Engineer: The binder covers a patch of helices and loops on an actinomycete carrier domain-containing protein, where greasy side chains sit beside serines and acidic residues.

The target is: MWSHGGRRENGVPESNVLDEVVRLIVEVVGEDVLVGIEITPATTFSDDLGLESIEFVALADRLRERYGDKVDLVAFLGEMDIDQIMAMTVGRLVDHIEARPVVSTG

The starting minibinder is: SPSEKTKLAVIKFLSLFYKDNPEFREVLEKLKRGEITPKEAIRRLKEVLKDAPPEILEALEKA

Structure prediction before any mutation:
């Protein structure tokens, strides 16, 4: 049943996770704020999106609900230095999620 | 230590939102150079960000 890419679970590949992250960003920020902005893997959370703290927390909570309690911002942020976080892109978050299969971290 | 890891995670979280704030950047630069500890950085950031939204203040208190 879940063995093919036609299912949402197998859709946790790059594009499906990206699509879900983009959708959730739009939900927490609001379509009106994002008029004329295309969210791509290169889009930064700080400079391009100007994401507010409450919005990032909401995004993180929704991602945890979708991808399991193993979404751990402390661990994710711990993998980067401060300069990398300041320049963090949507694609960086997507990559982190996709690189962590449900039980991959050990 | 777990307490220091949490403080660093909070500081990293804050950097997403405050990297253009000059006072925040000064604290970060001193932390990066080892001139202050994560504990001292948090203490200073509580002053710098005293008017921040509740989720920021809560993160700082929990650090």
């Amino acid at each position: 049943m879940w063995s093919h890419g036609g299912r949402r679970e197998n859709g946790v590949p790059e594009s499906n996770v990206l699509d879900e992250v983009v959708r959730l960003i739009v939900e927490v920020v609001g379509e009106d704020v994002l008029v004329g902005i295309e969210i791509t893997p290169a889009t930064t959370f700080s400079d391009d999106l100007g994401l507010e703290s409450i919005e990032f927390v909401a995004l993180a909570d929704r991602l945890r609900e979708r991808y399991g309690d193993k979404v751990d911002l402390v661990a994710f942020l711990g993998e980067m230095d401060i300069d990398q976080i300041m320049a963090m892109t949507v694609g960086r978050l997507v990559d982190h999620i996709e690189a962590r299969p449900v039980v991959s971290t050990g | 230590s777990p307490s220091e890891k949490t403080k660093l995670a909070v500081i990293k979280f804050l950097s997403l939102f405050y990297k253009d704030n000059p006072e925040f950047r000064e604290v970060l630069e001193k932390l990066k150079r080892g001139e202050i500890t994560p504990k001292e950085a948090i203490r200073r950031l509580k002053e710098v960000l005293k008017d921040a939204p509740p989720e920021i203040l809560e993160a700082l208190e929990k650090a």

Analyst: Nothing here is measured in a lab; every structure and outcome is computed. Each variant is compared with the incumbent, the best design so far.

Engineer: The binder's Phe13 rests on target Phe56 and Val57, while its Glu55 hydrogen-bonds to target Ser53 and the Ile54 backbone. Do Phe13→Ser and Glu55→Arg leave affinity intact?

Analyst: No, predicted affinity drops sharply, and no reliable pose emerges. Losing an aromatic ring over a greasy surface could explain it, but so could the charge reversal.

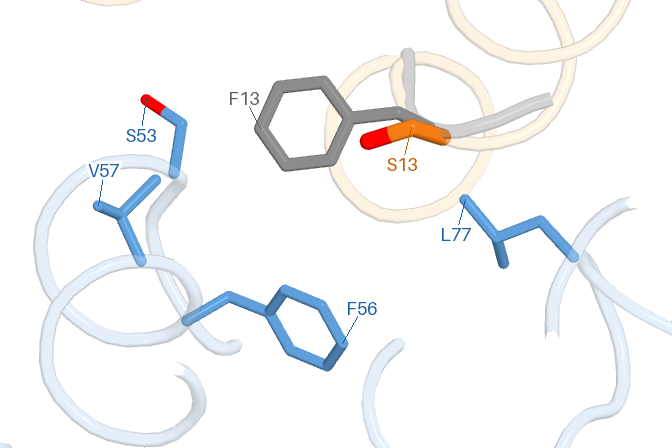
Phe13→Ser overlaid on the earlier pose near target Phe56 and Val57, with the old side chain gray, the new orange and target residues blue. Throughout, dashed lines are the polar contacts of just the one model drawn; the discussion ignores those that don't recur across predictions.

Engineer: Phe17 lies against target Leu51, Glu52, Ser53 and Phe56; Phe24 has no steady contact. Phe17→Tyr with Phe24→Arg: gain, loss, or wash?

Analyst: A large predicted loss, with the placement uncertain. The added hydroxyl may not fit, or arginine may disturb the binder's own fold.

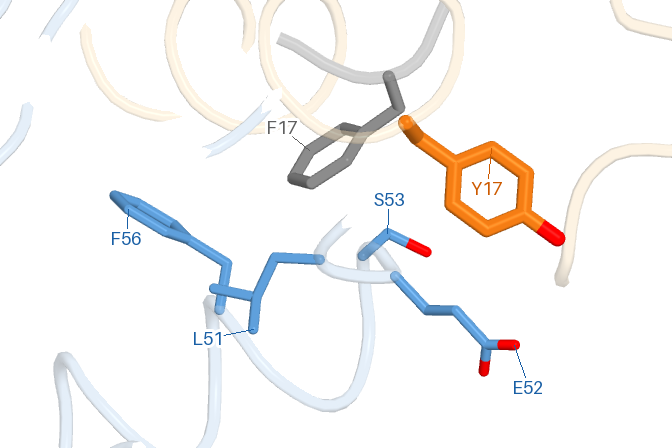
Phe17→Tyr overlaid on the earlier pose near target Leu51 and Phe56.

Engineer: Ser15 touches target Met86. Leu16 nestles among target Phe56, Ile85 and Met88, its backbone hydrogen-bonded to Ser46. Would Ser15→Ala and Leu16→Met help or hurt?

Analyst: Neither, really, in the prediction. Both keep their contacts, as suits similar-sized replacements, though opposing effects could cancel. The incumbent stays.

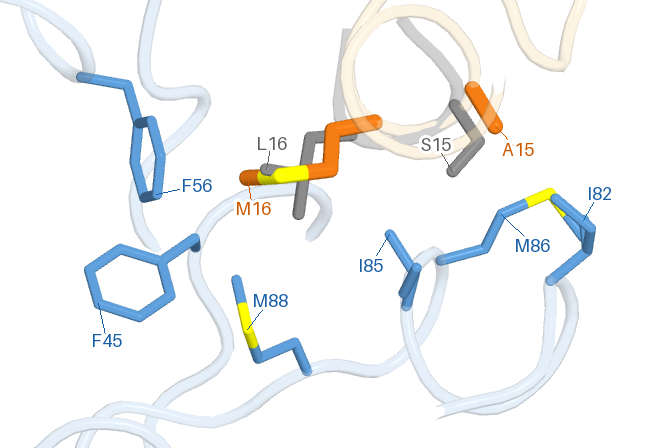
Ser15→Ala and Leu16→Met beside target Phe56, Ile85, Met86 and Met88.

Engineer: Ala9 touches target Val74, and Phe17 sits by target Leu51 and Phe56. What would you anticipate from Ala9→Trp with Phe17→Lys?

Analyst: A steep predicted decline, without a dependable pose. Tryptophan may be too bulky, and lysine puts a charge where a ring lay.

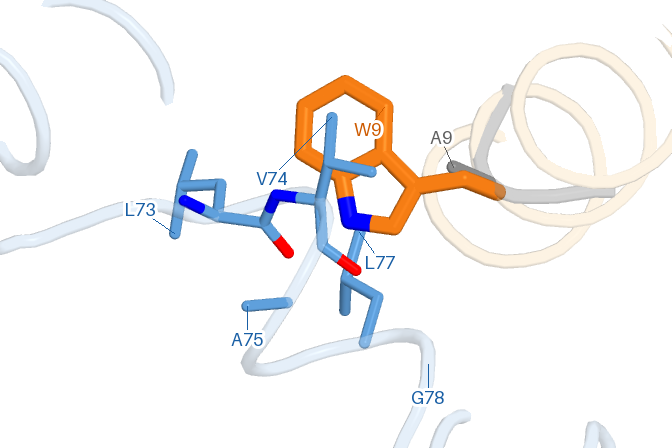
Ala9→Trp overlaid on the earlier pose near target Val74 and Leu77.

Engineer: Asp20, in a loop, has no steady partner; Ile56 touches target Ser53. Does the variant with Asp20→Arg and Ile56→Thr outperform the incumbent?

Analyst: No, predicted performance is on par, so neither is kept. Arg20 forms a salt bridge with target Asp47 and Lys19 bonds to the target's Met86 backbone, but Thr56 only grazes Ser53, perhaps offsetting those gains.

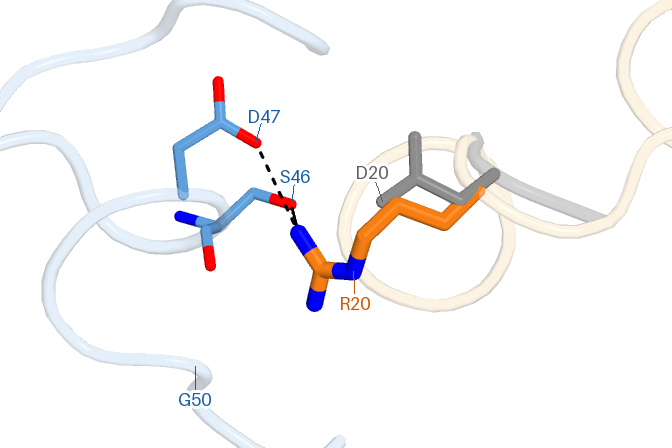
Asp20→Arg beside target Ser46 and Asp47.

Engineer: Again take Phe17, against target Leu51 through Ser53 and Phe56, and the unpartnered Phe24. Would you expect Phe17→Tyr with Phe24→Tyr to help engagement?

Analyst: No, it should hinder it greatly; the complex can't be placed reliably. Tyr17 is common to two failures, but position 24 changes in both.

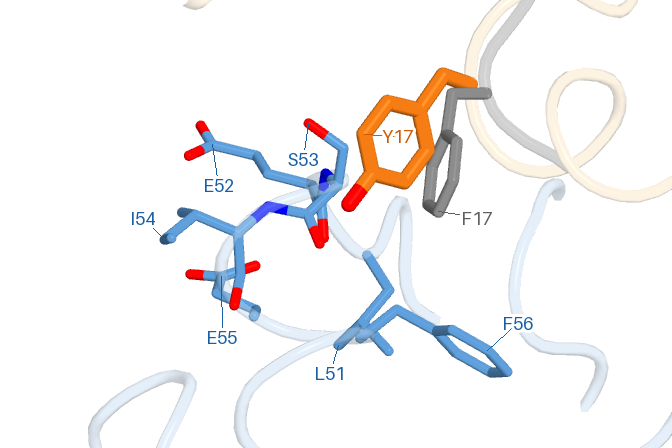
Phe17→Tyr overlaid on the earlier pose near target Glu52, Ser53 and Phe56.

Engineer: Ala9 touches only target Val74. Does Ala9→Leu leave affinity intact?

Analyst: Predicted affinity actually increases, making this the incumbent. Leu9 reaches target Leu77 as well as Val74, while Lys12 stops leaning on Leu77. A medium-sized hydrophobic side chain probably fills space that alanine leaves empty.

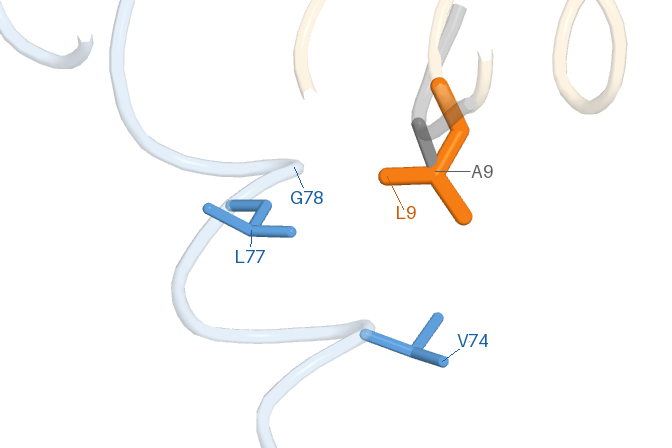
Ala9→Leu beside target Val74 and Leu77.

Engineer: Lys12 hydrogen-bonds to the target backbone at Leu77, Gly78 and Met80 and touches Ile85; Phe17 still meets target Leu51 and Phe56. Lys12→Leu with Phe17→Pro: gain, loss, or wash?

Analyst: A heavy predicted loss, with no trustworthy pose. Leucine cannot make those side-chain bonds, and proline both removes the aromatic ring and may distort the first helix.

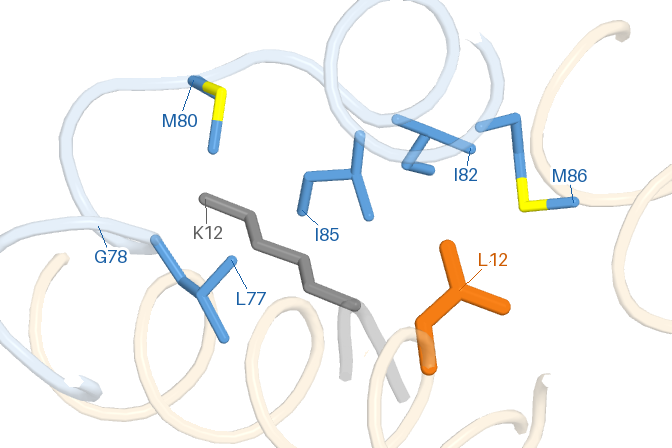
Lys12→Leu beside target Leu77, Gly78, Met80 and Ile85.

Engineer: Leu16 sits among target Phe56, Ile85 and Met88; Glu55 touches and bonds to target Ser53 and Ile54. Would Leu16→Met with Glu55→Asn help or hurt?

Analyst: Hurt badly, by prediction. Met16 keeps the same partners. Asn55 still bonds to Ser53 and touches Ile54, but loses the backbone bond and its packing against Ser53. Shorter reach may matter, though methionine could share the blame.

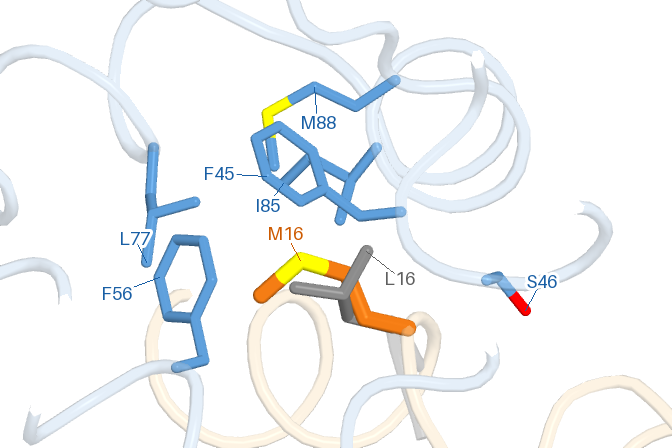
Leu16→Met beside target Phe56, Ile85 and Met88.

Engineer: Phe24 now just brushes target Met86. What would you anticipate from Phe24→Trp?

Analyst: A large predicted decline, with the pose unresolved. So slight a contact doesn't explain that; the larger ring may upset the binder's own packing. This also weakens the case against Tyr17.

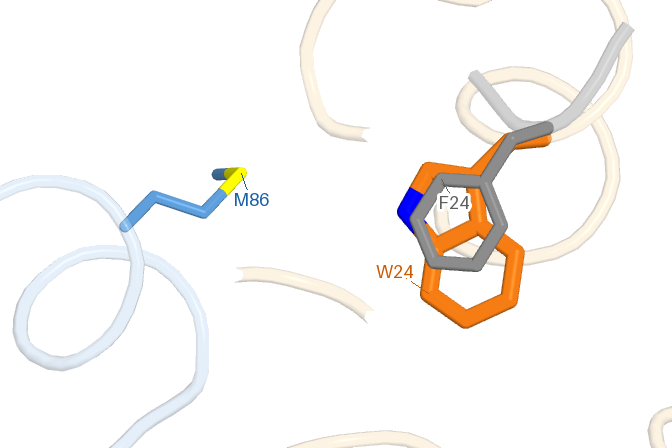
Phe24→Trp beside target Met86.

Engineer: Leu16 and Phe17 both contact target Phe56 and nearby residues. Does Leu16→Glu with Phe17→Trp outperform the incumbent?

Analyst: No, it is predicted to underperform severely, with no convincing placement. Burying a carboxylate among greasy residues is probably costly, and tryptophan may crowd its site.

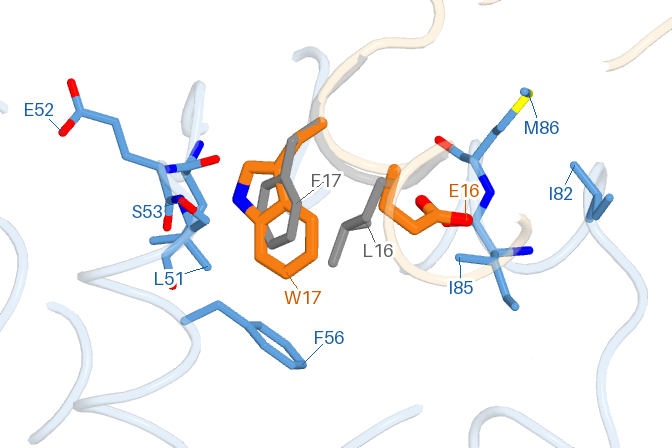
Leu16→Glu and Phe17→Trp overlaid on the earlier pose near target Leu51, Phe56 and Ile85.

Engineer: Ser15 touches target Met86, and Asp20 now sits near target Asp47, a like charge. Would you expect Ser15→Ala with Asp20→His to help engagement?

Analyst: Yes, it should help, and both carry forward. Ala15 keeps Met86, and His20 hydrogen-bonds to Asp47. Lys12 also reaches target Ile82, and Lys19 bonds to the Met86 backbone. Relieved repulsion and alanine's liking for helices could both contribute.

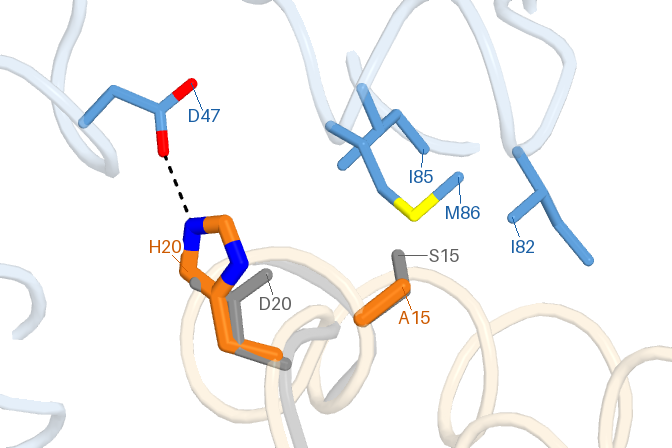
Ser15→Ala and Asp20→His beside target Asp47 and Met86.

Engineer: Lys12 bonds to the target's Gly78 and Met80 backbone and touches Ile82 and Ile85; His20 bonds to target Asp47. Do Lys12→Val and His20→Lys leave affinity intact?

Analyst: No, predicted affinity falls steeply, and the pose becomes unreliable. Lysine should suit an acidic neighbor, so branched valine, awkward in helices, is the likelier suspect, though it isn't tested alone.

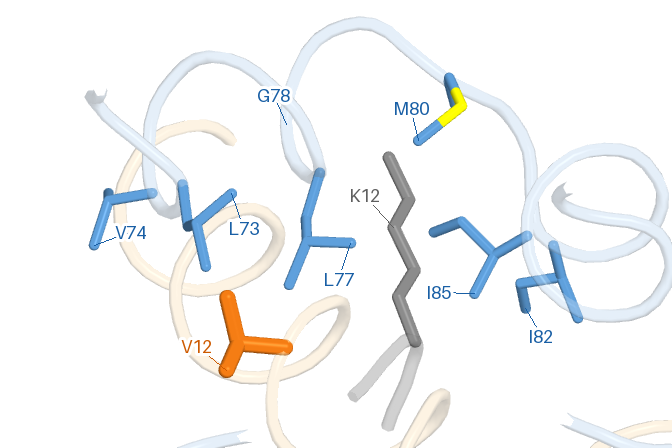
Lys12→Val overlaid on the earlier pose near target Gly78, Met80, Ile82 and Ile85.

Engineer: Leu16 still lies among target Phe56, Ile85 and Met88. Leu16→Met alone: gain, loss, or wash?

Analyst: A predicted loss. Met16 keeps those partners, but Glu55 loses its packing against target Ser53 and its Ile54 backbone bond, while Phe13 picks up Ser53. Flexible methionine may seat the binder a little differently, at a cost not apparent in its earlier pairing with Ala15.

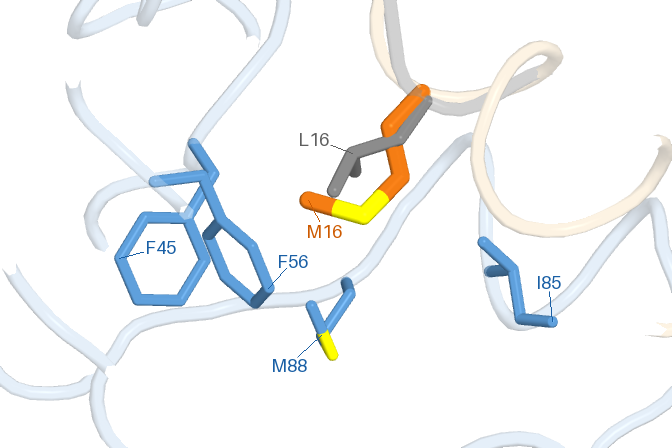
Leu16→Met beside target Phe56, Ile85 and Met88.

Engineer: Lys19 forms a salt bridge with target Asp47, touches Ser46 and Met86, and bonds to the Met86 backbone. Would Lys19→Ser help or hurt?

Analyst: It is predicted to hurt greatly. Ser19 bonds to Ser46 and touches Met86, but the salt bridge and backbone bond vanish. Other contacts shift, with Leu9 leaving target Val74 and Ala15 leaving Met86. Lysine's length and charge seem to anchor this loop.

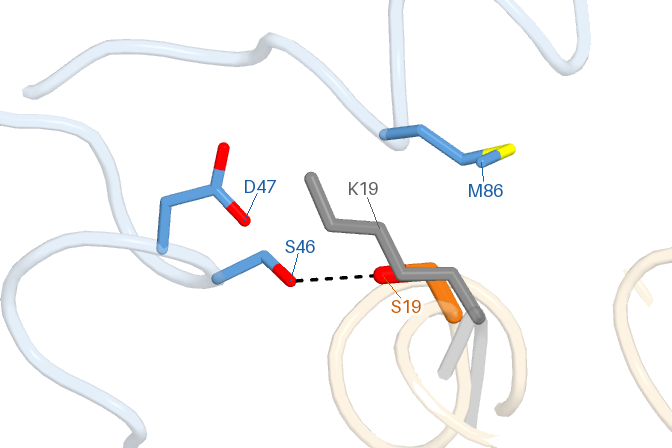
Lys19→Ser beside target Ser46, Asp47 and Met86.

Engineer: Glu55 bonds to target Ser53 and Ile54, and the binder's Ile56 touches Ser53. What would you anticipate from Glu55→Ile with Ile56→Glu?

Analyst: A predicted improvement, giving a new incumbent. Ile55 lies against target Ser53, Ile54 and Val57, and Glu56 takes over hydrogen bonding to Ser53, though Lys12 loses target Ile82. The swap seems to cover a greasy patch while keeping a partner for the hydroxyl.

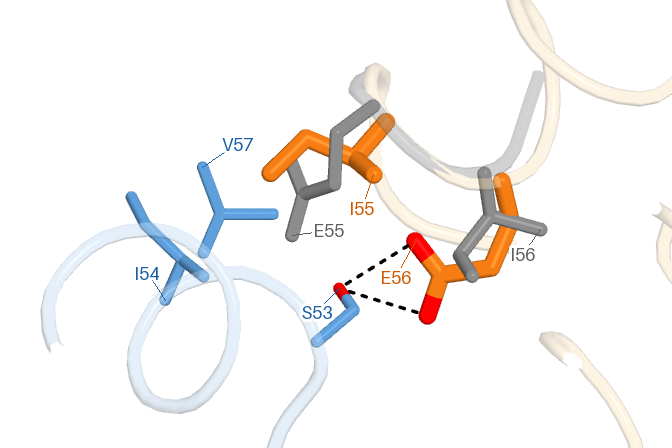
Glu55→Ile and Ile56→Glu beside target Ser53, Ile54 and Val57.

Engineer: Lys12 bonds to the target's Met80 backbone and touches Ile85; His20 bonds to target Asp47. Does Lys12→Gly with His20→Arg outperform the incumbent?

Analyst: Yes, in the prediction, so both are kept. Arg20 makes a salt bridge with Asp47, while Gly12 only skims target Ile82 and Ile85. Ile11 gains Ile82 and Phe13 gains target Phe56, though Lys19 leaves target Ser46. Glycine may let the helix settle closer, which leucine and valine would not, but the credit can't be separated.

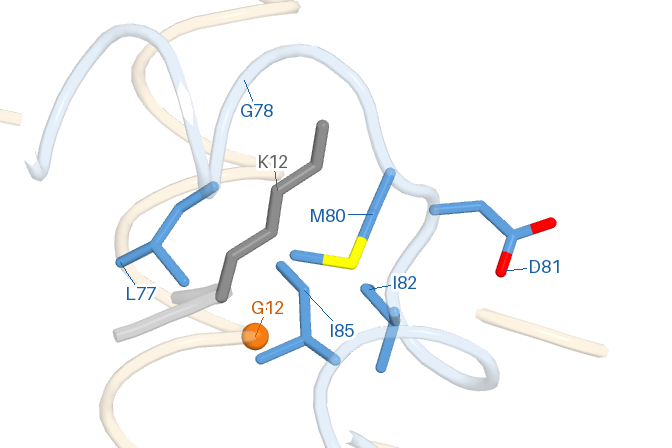
Lys12→Gly beside target Met80, Ile82 and Ile85.

Engineer: Gly12 skims target Ile82 and Ile85, and Ile55 covers target Ser53, Ile54 and Val57. Would you expect Gly12→Lys with Ile55→Glu to help engagement?

Analyst: No, it should hinder it greatly. Lys12 bonds to the target's Leu77 and Met80 backbone and touches Ile85, but Glu55 has only a Ser53 bond. Ile11 loses Ile82, and Phe13 shifts from Leu77 toward Ser53 and Val57. The added hydrogen bonds apparently don't repay the lost hydrophobic contact.

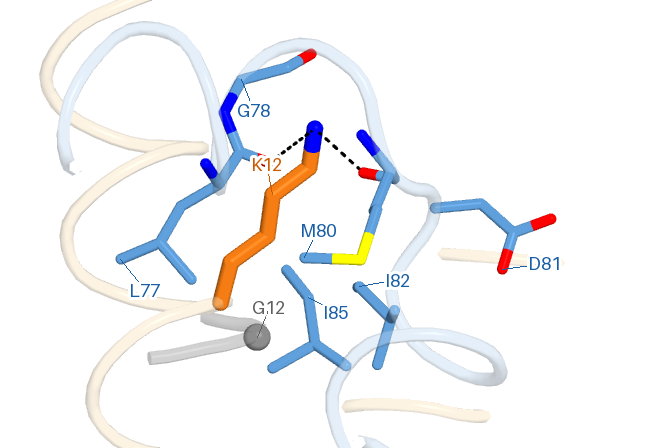
Gly12→Lys beside target Leu77, Met80 and Ile85.

Engineer: Leu28 rests against target Ile82 and Met86, and Glu56 bonds to target Ser53. Do Leu28→Arg and Glu56→Thr leave affinity intact?

Analyst: No, predicted affinity drops sharply, with no credible pose. Arginine brings charge onto a greasy patch, and threonine may fall short of Ser53.

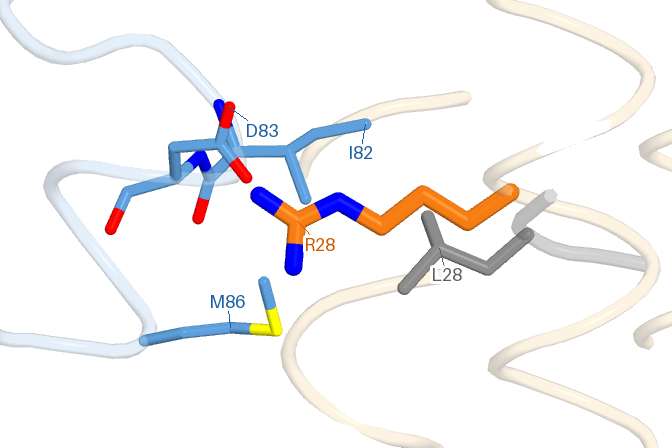
Leu28→Arg overlaid on the earlier pose near target Ile82, Asp83 and Met86.

Engineer: Which design comes out best?

Analyst: The one carrying Ala9→Leu, Lys12→Gly, Ser15→Ala, Asp20→Arg, Glu55→Ile and Ile56→Glu. It is predicted to bind far better than the start, with a confidently modelled interface.

Its sequence is: SPSEKTKLLVIGFLALFYKRNPEFREVLEKLKRGEITPKEAIRRLKEVLKDAPPIELEALEKA

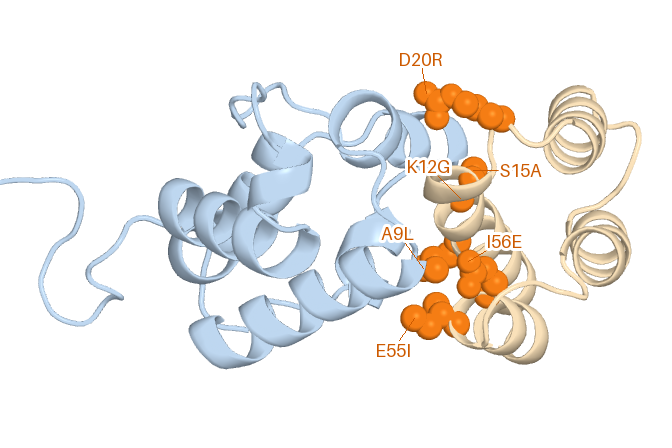
The final complex, with the target pale blue, the binder pale orange and side chains that differ from the start as orange spheres.

Engineer: What does this target want from a binder?

Analyst: The predictions favor a hydrophobic first helix: Leu9 against target Val74 and Leu77, Phe13 and Phe17 around target Phe56, and Leu16 among Phe56, Ile85 and Met88. Small residues at 12 and 15 fit alongside, while Ile11 and Leu28 cover target Ile82.

Around that core, they favor positive charge facing the target's acids, with Lys19 and Arg20 at Asp47 and Lys32 at Asp83. In the last helix, they favor Ile55 over target Ile54 and Val57, with Glu56 bonding to Ser53.

Single mutations argue against serine at 19, tryptophan at 24 and methionine at 16. Replacing Phe13 or Phe17, or putting charge at 16 or 28, also looks best avoided, though that evidence comes only from paired mutations.